Editing a minibinder against an archaeal methyltransferase H

The target was a putative ribosomal RNA large subunit methyltransferase H from Archaea, possibly a single domain of the protein. Its site was a largely hydrophobic surface formed by helices and an adjoining loop, bordered by tyrosines and charged side chains.

Target sequence: MYMGRIIVHLHGRPSDKKMAGLIEDYSSRLKSKVKIEIHNSKLSTEDYISKLPENTILLDEGGEMMSSFEFSKRFEEWVIQTEDTNLAIGPADGFSKGHNHRTISLSPMTFPHELAAVMLIEQLYRSYEISRGSSYHRA

The starting design was a helical minibinder of 71 residues: MSEEERDDRISAASIRTLMSAVRKAIKKLESSPKANSPSNKKQLQRLREFLKALEAQLEAVIEAEEEEEEQ

Structure prediction before any mutation:
């Protein structure tokens, strides 16, 4: 039975080298469970959204707020299902209204979208560590 | 520690880099003229909670790295 992957979509490559390095390091620890899909930074917000799978969940500050515990329970569902899960970080200006995607919020962040991307990927990493009972995360 | 856990473990250096970025975000909000607004207070609380989670994660990773060095 094929298990789906979690695909994190970014609008453009992170320009801050430290943020790019964090995204790479955290995501590399997730190996085949998480993939990063980087879209052309020159895409308009509409064109970026149009390239996303229809079932993609957008991270948006006005979306459904999730605690880390709630997120980890969703992560457990995502990694055992057969379908891919698509999560998208918006461009710097955020997502416009008028789309039909579900939205979630991990934090009411108004900071650079690159820090939001790192926070999402760290949350995915933390969820993975919790799900497998890793010793160093059991503080 | 299993070989899989060792291969998948984030480095202490990466956690420290992220903590530095979060601290900078906190300082920027604290120095804002709107630092006491409800929106900024909520953001500060979330960032401080995140920083505390990273601190706990850092402690666990440092202990794991020290154990590896002793072997």

Every structure and outcome described here was computed, and none was measured.

In the starting model, the binder's first helix and following loop lay against target Arg29, Tyr125 and Arg132. Its second helix crossed target Met19, Leu22 and Tyr26, and its third ran from target Pro108 and Phe111 past Met119 and Glu122 to Tyr136. Each trial edited the best design so far, called the parent.

1. The edit p.Ala56Glu changed a third-helix alanine that only grazed target Ala139. The modelled interaction was essentially unchanged, and the starting design remained the parent. The glutamate found no lasting partner, while binder Glu5 lost its contact with target Arg132 and binder Asp8 its contacts with target Tyr128. Position 56 seemed too peripheral to matter much.

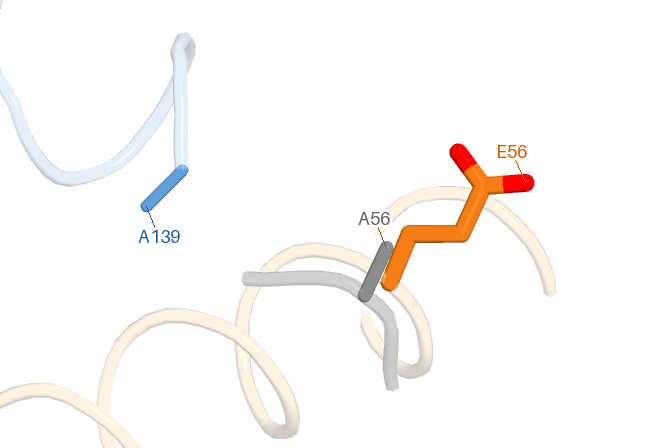
The p.Ala56Glu edit near target Ala139, with the old side chain in gray, the new one in orange and the target in blue. The close-ups each come from a single predicted structure, whose polar contacts are dashed; a bond that most other predictions lack is treated as absent in the text.

2. In p.Leu47Asp/p.Gln57Ser, both edits fell on the third helix, where the leucine rested on target Phe111 and the glutamine on target Tyr136. The pair was computed to be highly unfavorable and was dropped. The binder could no longer be placed reliably. Pressing a carboxylate against an aromatic ring was the likelier cause, although neither edit was tested alone.

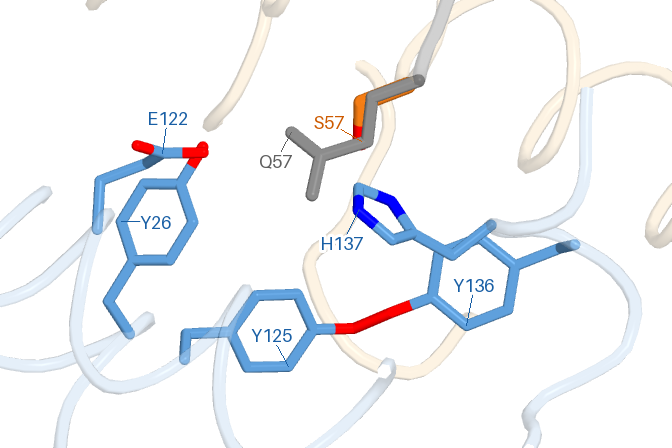
The p.Gln57Ser edit, overlaid on the parent's pose, near target Glu122, Tyr125 and Tyr136.

3. The edit p.Ile10Trp lay in the loop after the first helix. The isoleucine nestled among target Asp25, Tyr26 and Tyr125, its backbone hydrogen-bonded to the last of these. The modelled interaction got much weaker, so the parent stood. No dependable binding arrangement emerged, perhaps because the indole was too large for the recess that isoleucine had filled.

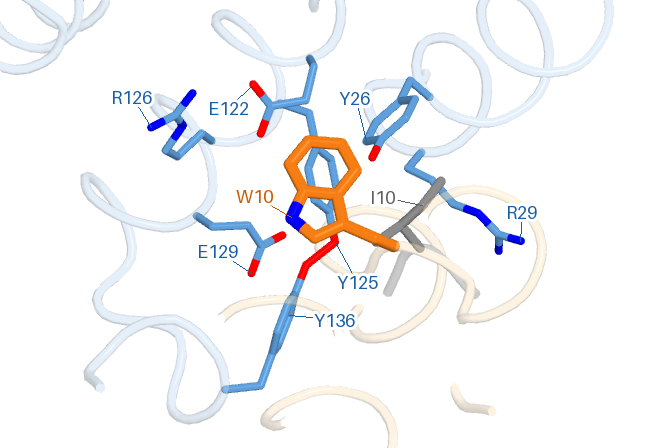
The p.Ile10Trp edit, overlaid on the parent's pose, among target Tyr26, Arg29 and Tyr125.

4. Next door, p.Arg9Met replaced a loop arginine that brushed target Arg29 and Tyr125. It was computed to be neutral and was not kept. The methionine lay against target Tyr136, and its backbone hydrogen-bonded to target Arg29. Those gains may have been offset by the first helix losing contacts with target Tyr128 and Arg132.

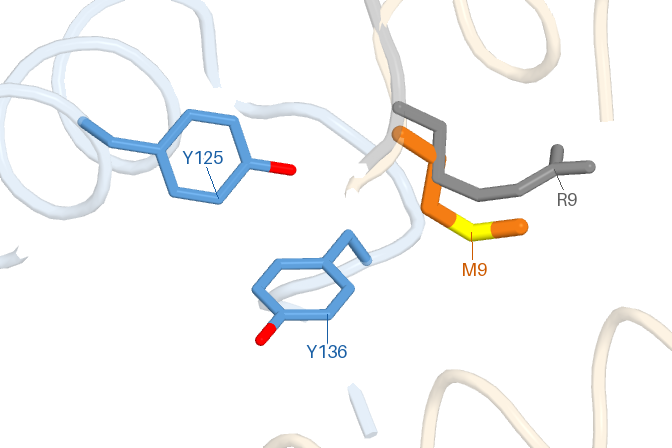
The p.Arg9Met edit beside target Tyr125 and Tyr136.

5. The pair p.Asp8Ser/p.Leu18Phe involved two helices. In the first, the aspartate formed salt bridges with target Lys31 and Arg132 and hydrogen bonds with Tyr125 and Tyr128. In the second, the leucine touched target Leu22, Tyr26, Val118 and Glu122. Predicted binding stayed about level, leaving the parent in place. The serine hydrogen-bonded to target Glu129 and Arg132, and the phenylalanine additionally reached target Leu115 and Met119. Broader packing may have balanced the lost salt bridges, or both edits may have mattered little.

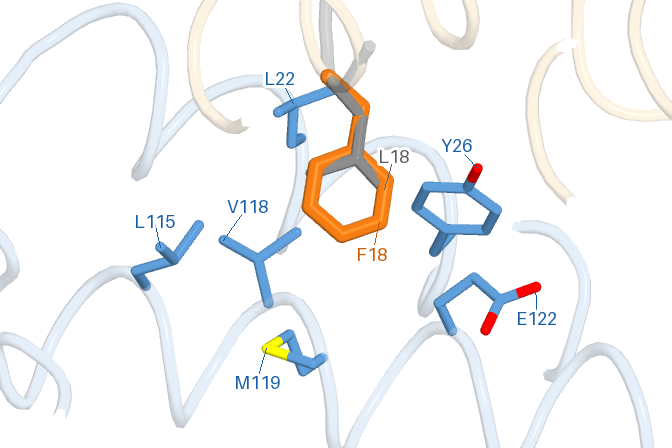
The p.Leu18Phe edit among target Leu22, Tyr26, Leu115, Val118, Met119 and Glu122.

6. With p.Glu5Asp, a first-helix acid that leaned on target Arg132 was shortened by one carbon. The modelled interaction got neither stronger nor weaker, and the edit was set aside. The aspartate made a salt bridge with that arginine, while binder Asp8 stopped resting on target Tyr128. Salt bridges near solvent often yield little, which could apply here.

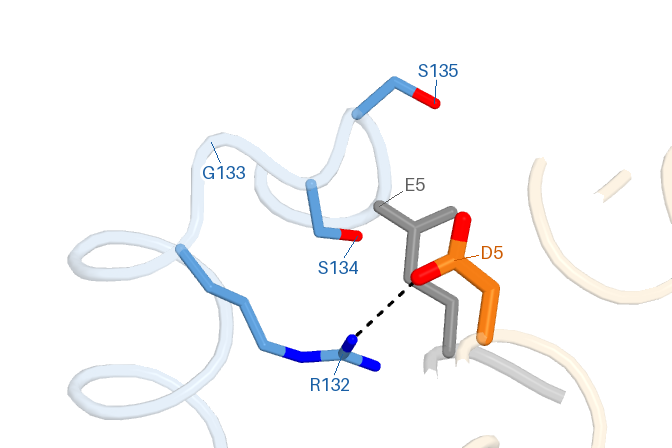
The p.Glu5Asp edit alongside target Arg132, Gly133, Ser134 and Ser135.

7. The single edit p.Asp8Leu removed the carboxylate that paired with target Lys31 and Arg132 and bonded to Tyr128. Its computed effect was negligible, and the parent stayed. The leucine lay against target Arg29, Tyr128 and Arg132 and kept the backbone hydrogen bond to target Tyr125. Nonpolar contact could apparently stand in for the charge pairs.

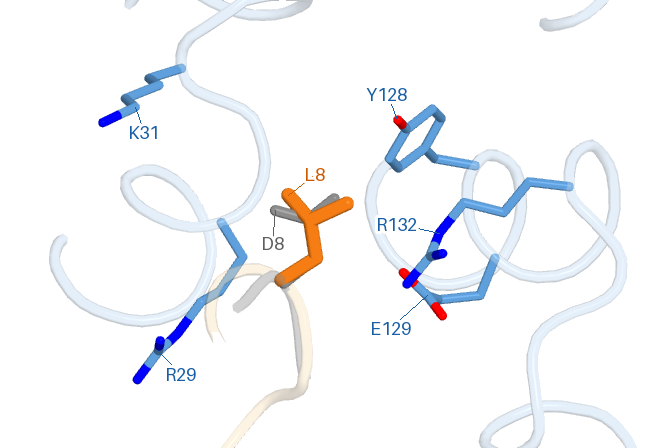
The p.Asp8Leu edit with target Arg29, Lys31, Tyr128 and Arg132.

8. In p.Asp8Gln/p.Ser14Val, the same salt-bridging aspartate changed along with a second-helix serine that hydrogen-bonded to target Asp25. The combination was computed to be unfavorable and was discarded. The glutamine retained only a hydrogen bond to target Tyr128, the valine pressed on target Asp25 and Tyr26, and binder Thr17 left target Lys18. Since position 8 had tolerated other residues, covering the target's carboxylate without a hydrogen-bond donor was a plausible, though unisolated, cause.

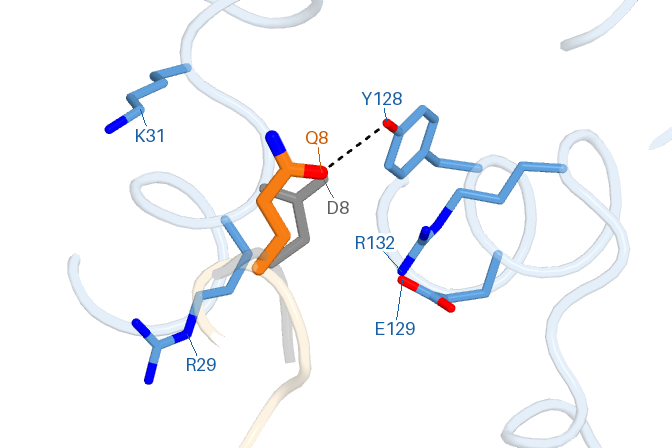
The p.Asp8Gln edit near target Lys31, Tyr128, Glu129 and Arg132.

9. The loop edits p.Arg9Tyr/p.Ile10Lys replaced the arginine that skimmed target Arg29 and Tyr125 and the isoleucine seated against target Asp25, Tyr26 and Tyr125. The modelled interaction became far weaker, and neither was retained. The binder's placement was too uncertain for contacts to be read. Together with trial 3, this suggested that position 10 needed a compact hydrophobic residue, though the tyrosine may have contributed.

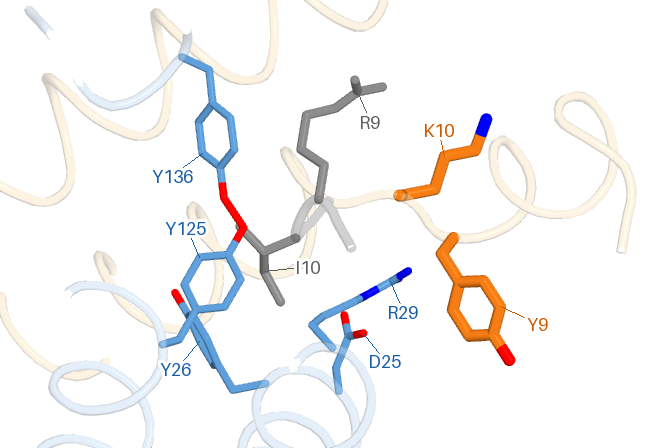
The p.Arg9Tyr/p.Ile10Lys edits, overlaid on the parent's pose, with target Asp25, Tyr26, Arg29, Tyr125 and Tyr136.

10. On the third helix, p.Leu54Phe/p.Gln57Asp changed a leucine touching target Glu122 and the glutamine touching target Tyr136. This was computed to be favorable, and the variant became the parent. The phenylalanine covered target Met119 as well as Glu122. The aspartate formed a salt bridge with target Arg126 and a hydrogen bond with Tyr136, despite lying near the like-charged Glu122. Elsewhere, hydrogen bonds appeared from binder Ser11 to target Asp25 and from binder Arg46 to the backbone of target Met66. Fuller packing, the new charge pair or both could explain the gain.

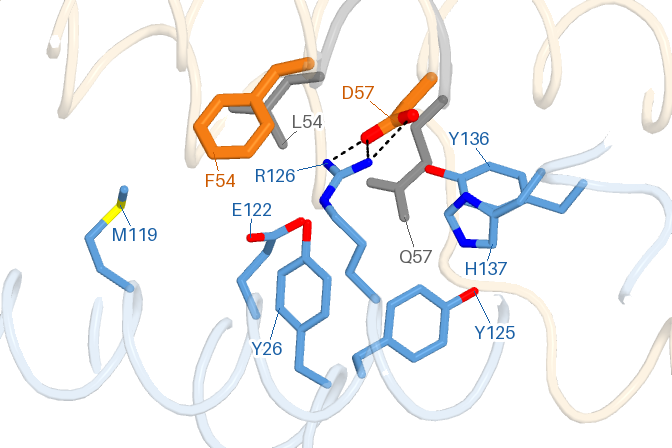
The p.Leu54Phe/p.Gln57Asp edits with target Met119, Glu122, Arg126 and Tyr136.

11. The pair p.Met1Lys/p.Arg46Gln altered the first residue, which had no stable target contact, and a third-helix arginine. That arginine hydrogen-bonded to the backbone of target Met66 and Leu106 and lay along Ser107 and Pro108. A much weaker modelled interaction ruled the pair out. The lysine also found no partner, the glutamine kept only target Pro108, and the binder shifted. Losing the arginine's hydrogen bonds probably released an anchor.

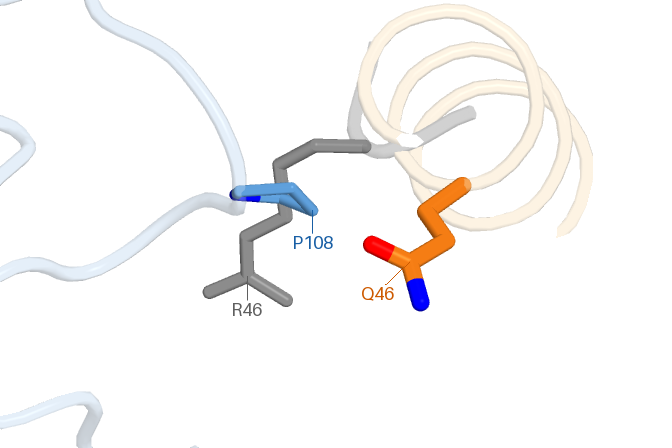
The p.Arg46Gln edit beside target Pro108, with the parent superimposed on the variant's pose.

12. One helical turn away, p.Lys42Ala trimmed a lysine that scarcely reached target Pro108. The modelled interaction got stronger, and the edit was carried into a new parent. The alanine settled against the proline. Binder Gln43 exchanged its own contact with that proline for hydrogen bonds to target Ser107 and the Met109 backbone, and binder Ala21 met target Met19. A small, helix-favoring residue probably let the helix sit more comfortably against the target loop.

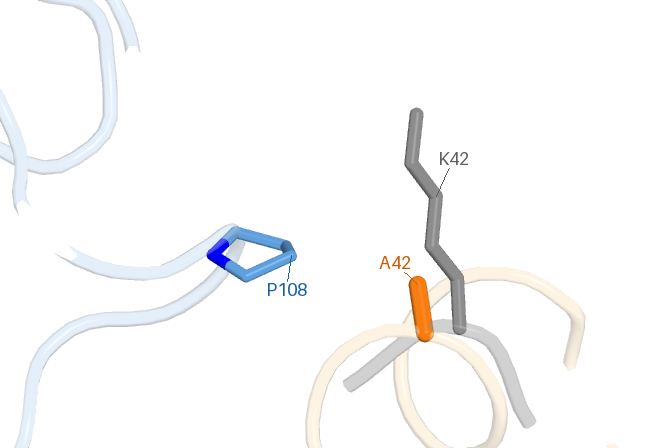
The p.Lys42Ala edit next to target Pro108.

13. The edit p.Val22Ile added one carbon to a second-helix residue in marginal contact with target Met119. It was computed to be unfavorable and was left behind. The isoleucine did reach the methionine, but binder Ala21 and Gln43 lost the contacts they had just gained. The extra bulk may have propped the binder away from its seat.

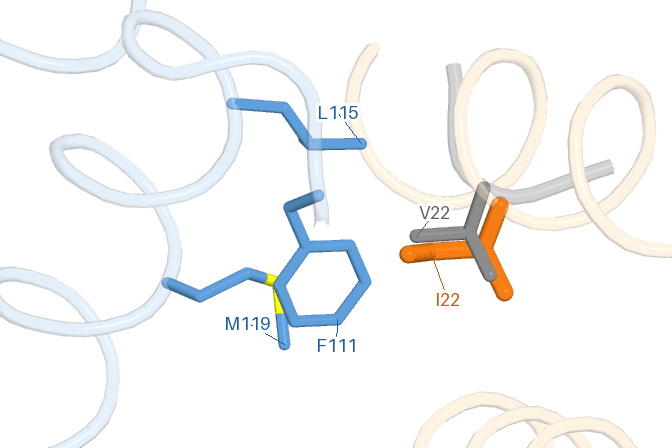
The p.Val22Ile edit near target Phe111, Leu115 and Met119.

14. Also on the second helix, p.Ser14Asp/p.Leu18Ala replaced the serine bonded to target Asp25 and the leucine lying on target Leu22, Tyr26 and Glu122. The modelled interaction weakened sharply, and the parent was kept. The binder moved, bringing the aspartate against target Lys18 and Leu22 and leaving the alanine with only glancing contacts. Binder Asp7 and Ile10 lost their backbone hydrogen bonds to the target. Repulsion from target Asp25 and a hole in the hydrophobic packing were both credible causes.

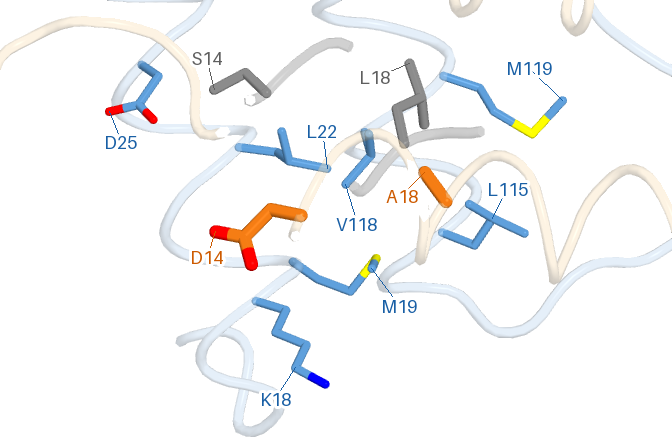
The p.Ser14Asp/p.Leu18Ala edits with target Lys18, Met19, Leu22 and Asp25.

15. With p.Phe50Lys, a third-helix ring resting on target Phe111 and Met119 became a flexible, positive side chain. The edit was computed to be unfavorable and was not adopted. The lysine still touched target Met119 and hydrogen-bonded to Gln123, but it lost Phe111 and sat near the positive Arg126. The new bond seemingly could not repay the lost aromatic packing and added repulsion.

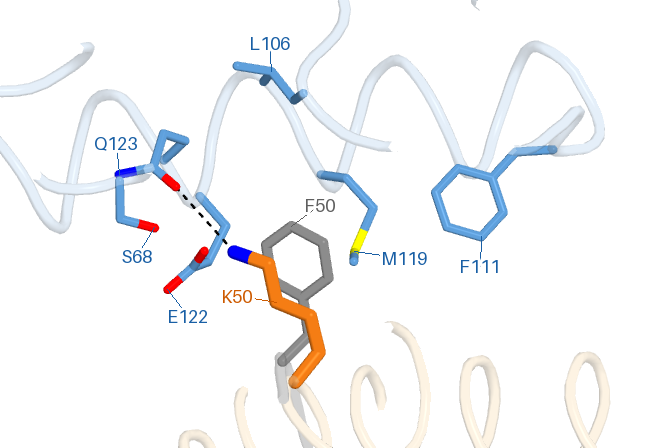
The p.Phe50Lys edit among target Phe111, Met119, Glu122 and Gln123.

16. The pair p.Arg46Ala/p.Asp57Asn neutralized the arginine that held the backbone of target Met66 and Leu106 and the aspartate paired with target Arg126. The modelled interaction got weaker, so the parent remained. The alanine touched only target Pro108, and binder Gln43 lost its hydrogen bonds to that loop. The asparagine hydrogen-bonded to target Arg126 and the Tyr136 backbone. Position 46 looked the likelier source of the loss, although the missing salt bridge may have counted too.

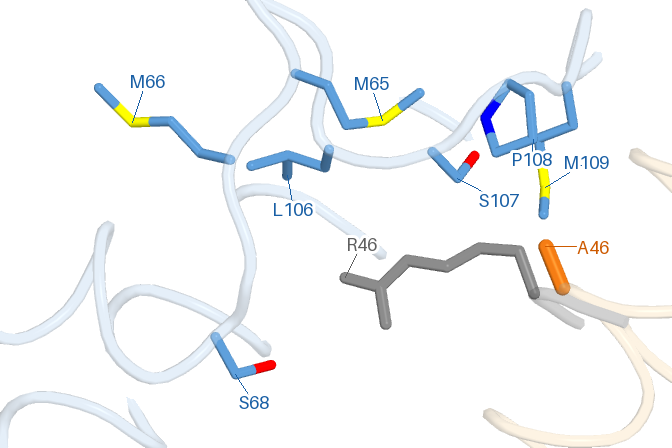
The p.Arg46Ala edit with target Met65, Met66, Leu106, Ser107 and Pro108.

17. The edit p.Arg46Phe changed only that arginine, which lay against target Met65, Ser107 and Pro108 besides bonding to the target backbone. It was computed to be strongly unfavorable and was rejected. The ring kept contact with target Ser107 and Pro108 but could not replace the hydrogen bonds, and binder Ala21, Ala42 and Gln43 lost contacts. With trials 11 and 16, this implied that the position needed both arginine's reach and its donor groups.

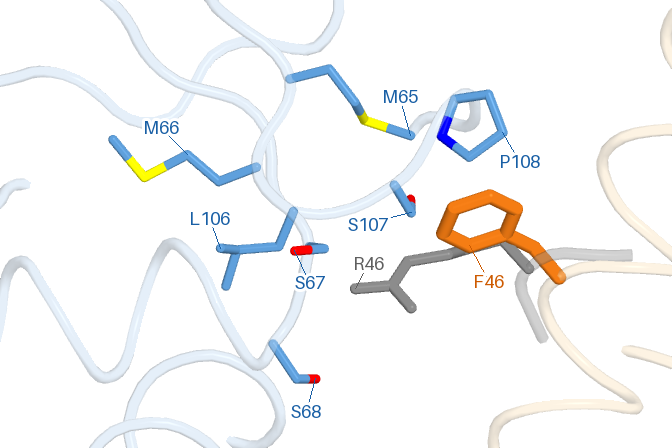
The p.Arg46Phe edit near target Met65, Met66, Leu106, Ser107 and Pro108.

The best design was the parent from trial 12, carrying p.Lys42Ala/p.Leu54Phe/p.Gln57Asp. Its modelled interaction was far stronger than that of the starting design, and its interface was predicted with confidence.

Final sequence: MSEEERDDRISAASIRTLMSAVRKAIKKLESSPKANSPSNKAQLQRLREFLKAFEADLEAVIEAEEEEEEQ

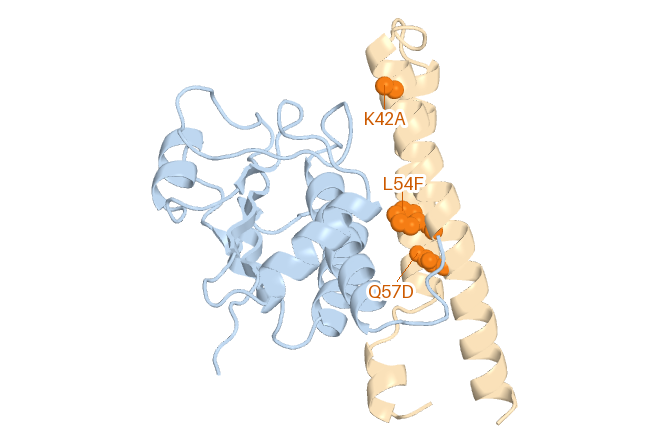
The whole final complex, with the target in pale blue, the binder in pale orange and side chains that differ from the start as orange spheres.

On the binder's third helix, the predictions favored arginine at 46 to reach the backbone of target Met66 and Leu106, a small residue at 42 against target Pro108, and a hydrogen-bonding glutamine at 43. They favored hydrophobic residues over target Phe111 and Met119, most clearly phenylalanine at 50 and probably leucine at 47. Phenylalanine at 54 and aspartate at 57, the latter facing target Arg126, were favored as a pair.

Elsewhere on the binder, the predictions favored isoleucine at 10 against target Tyr26 and Tyr125. Paired edits also pointed to a small hydrogen-bond donor at 14 beside target Asp25 and a substantial hydrophobic residue at 18. Binder positions 5, 8, 9 and 56 each tolerated a single edit without gain. The models argued against placing charge on the hydrophobic surface, enlarging binder residue 10 or 22, or accepting a new local contact at the expense of the hydrogen bonds around the target's Pro108 loop.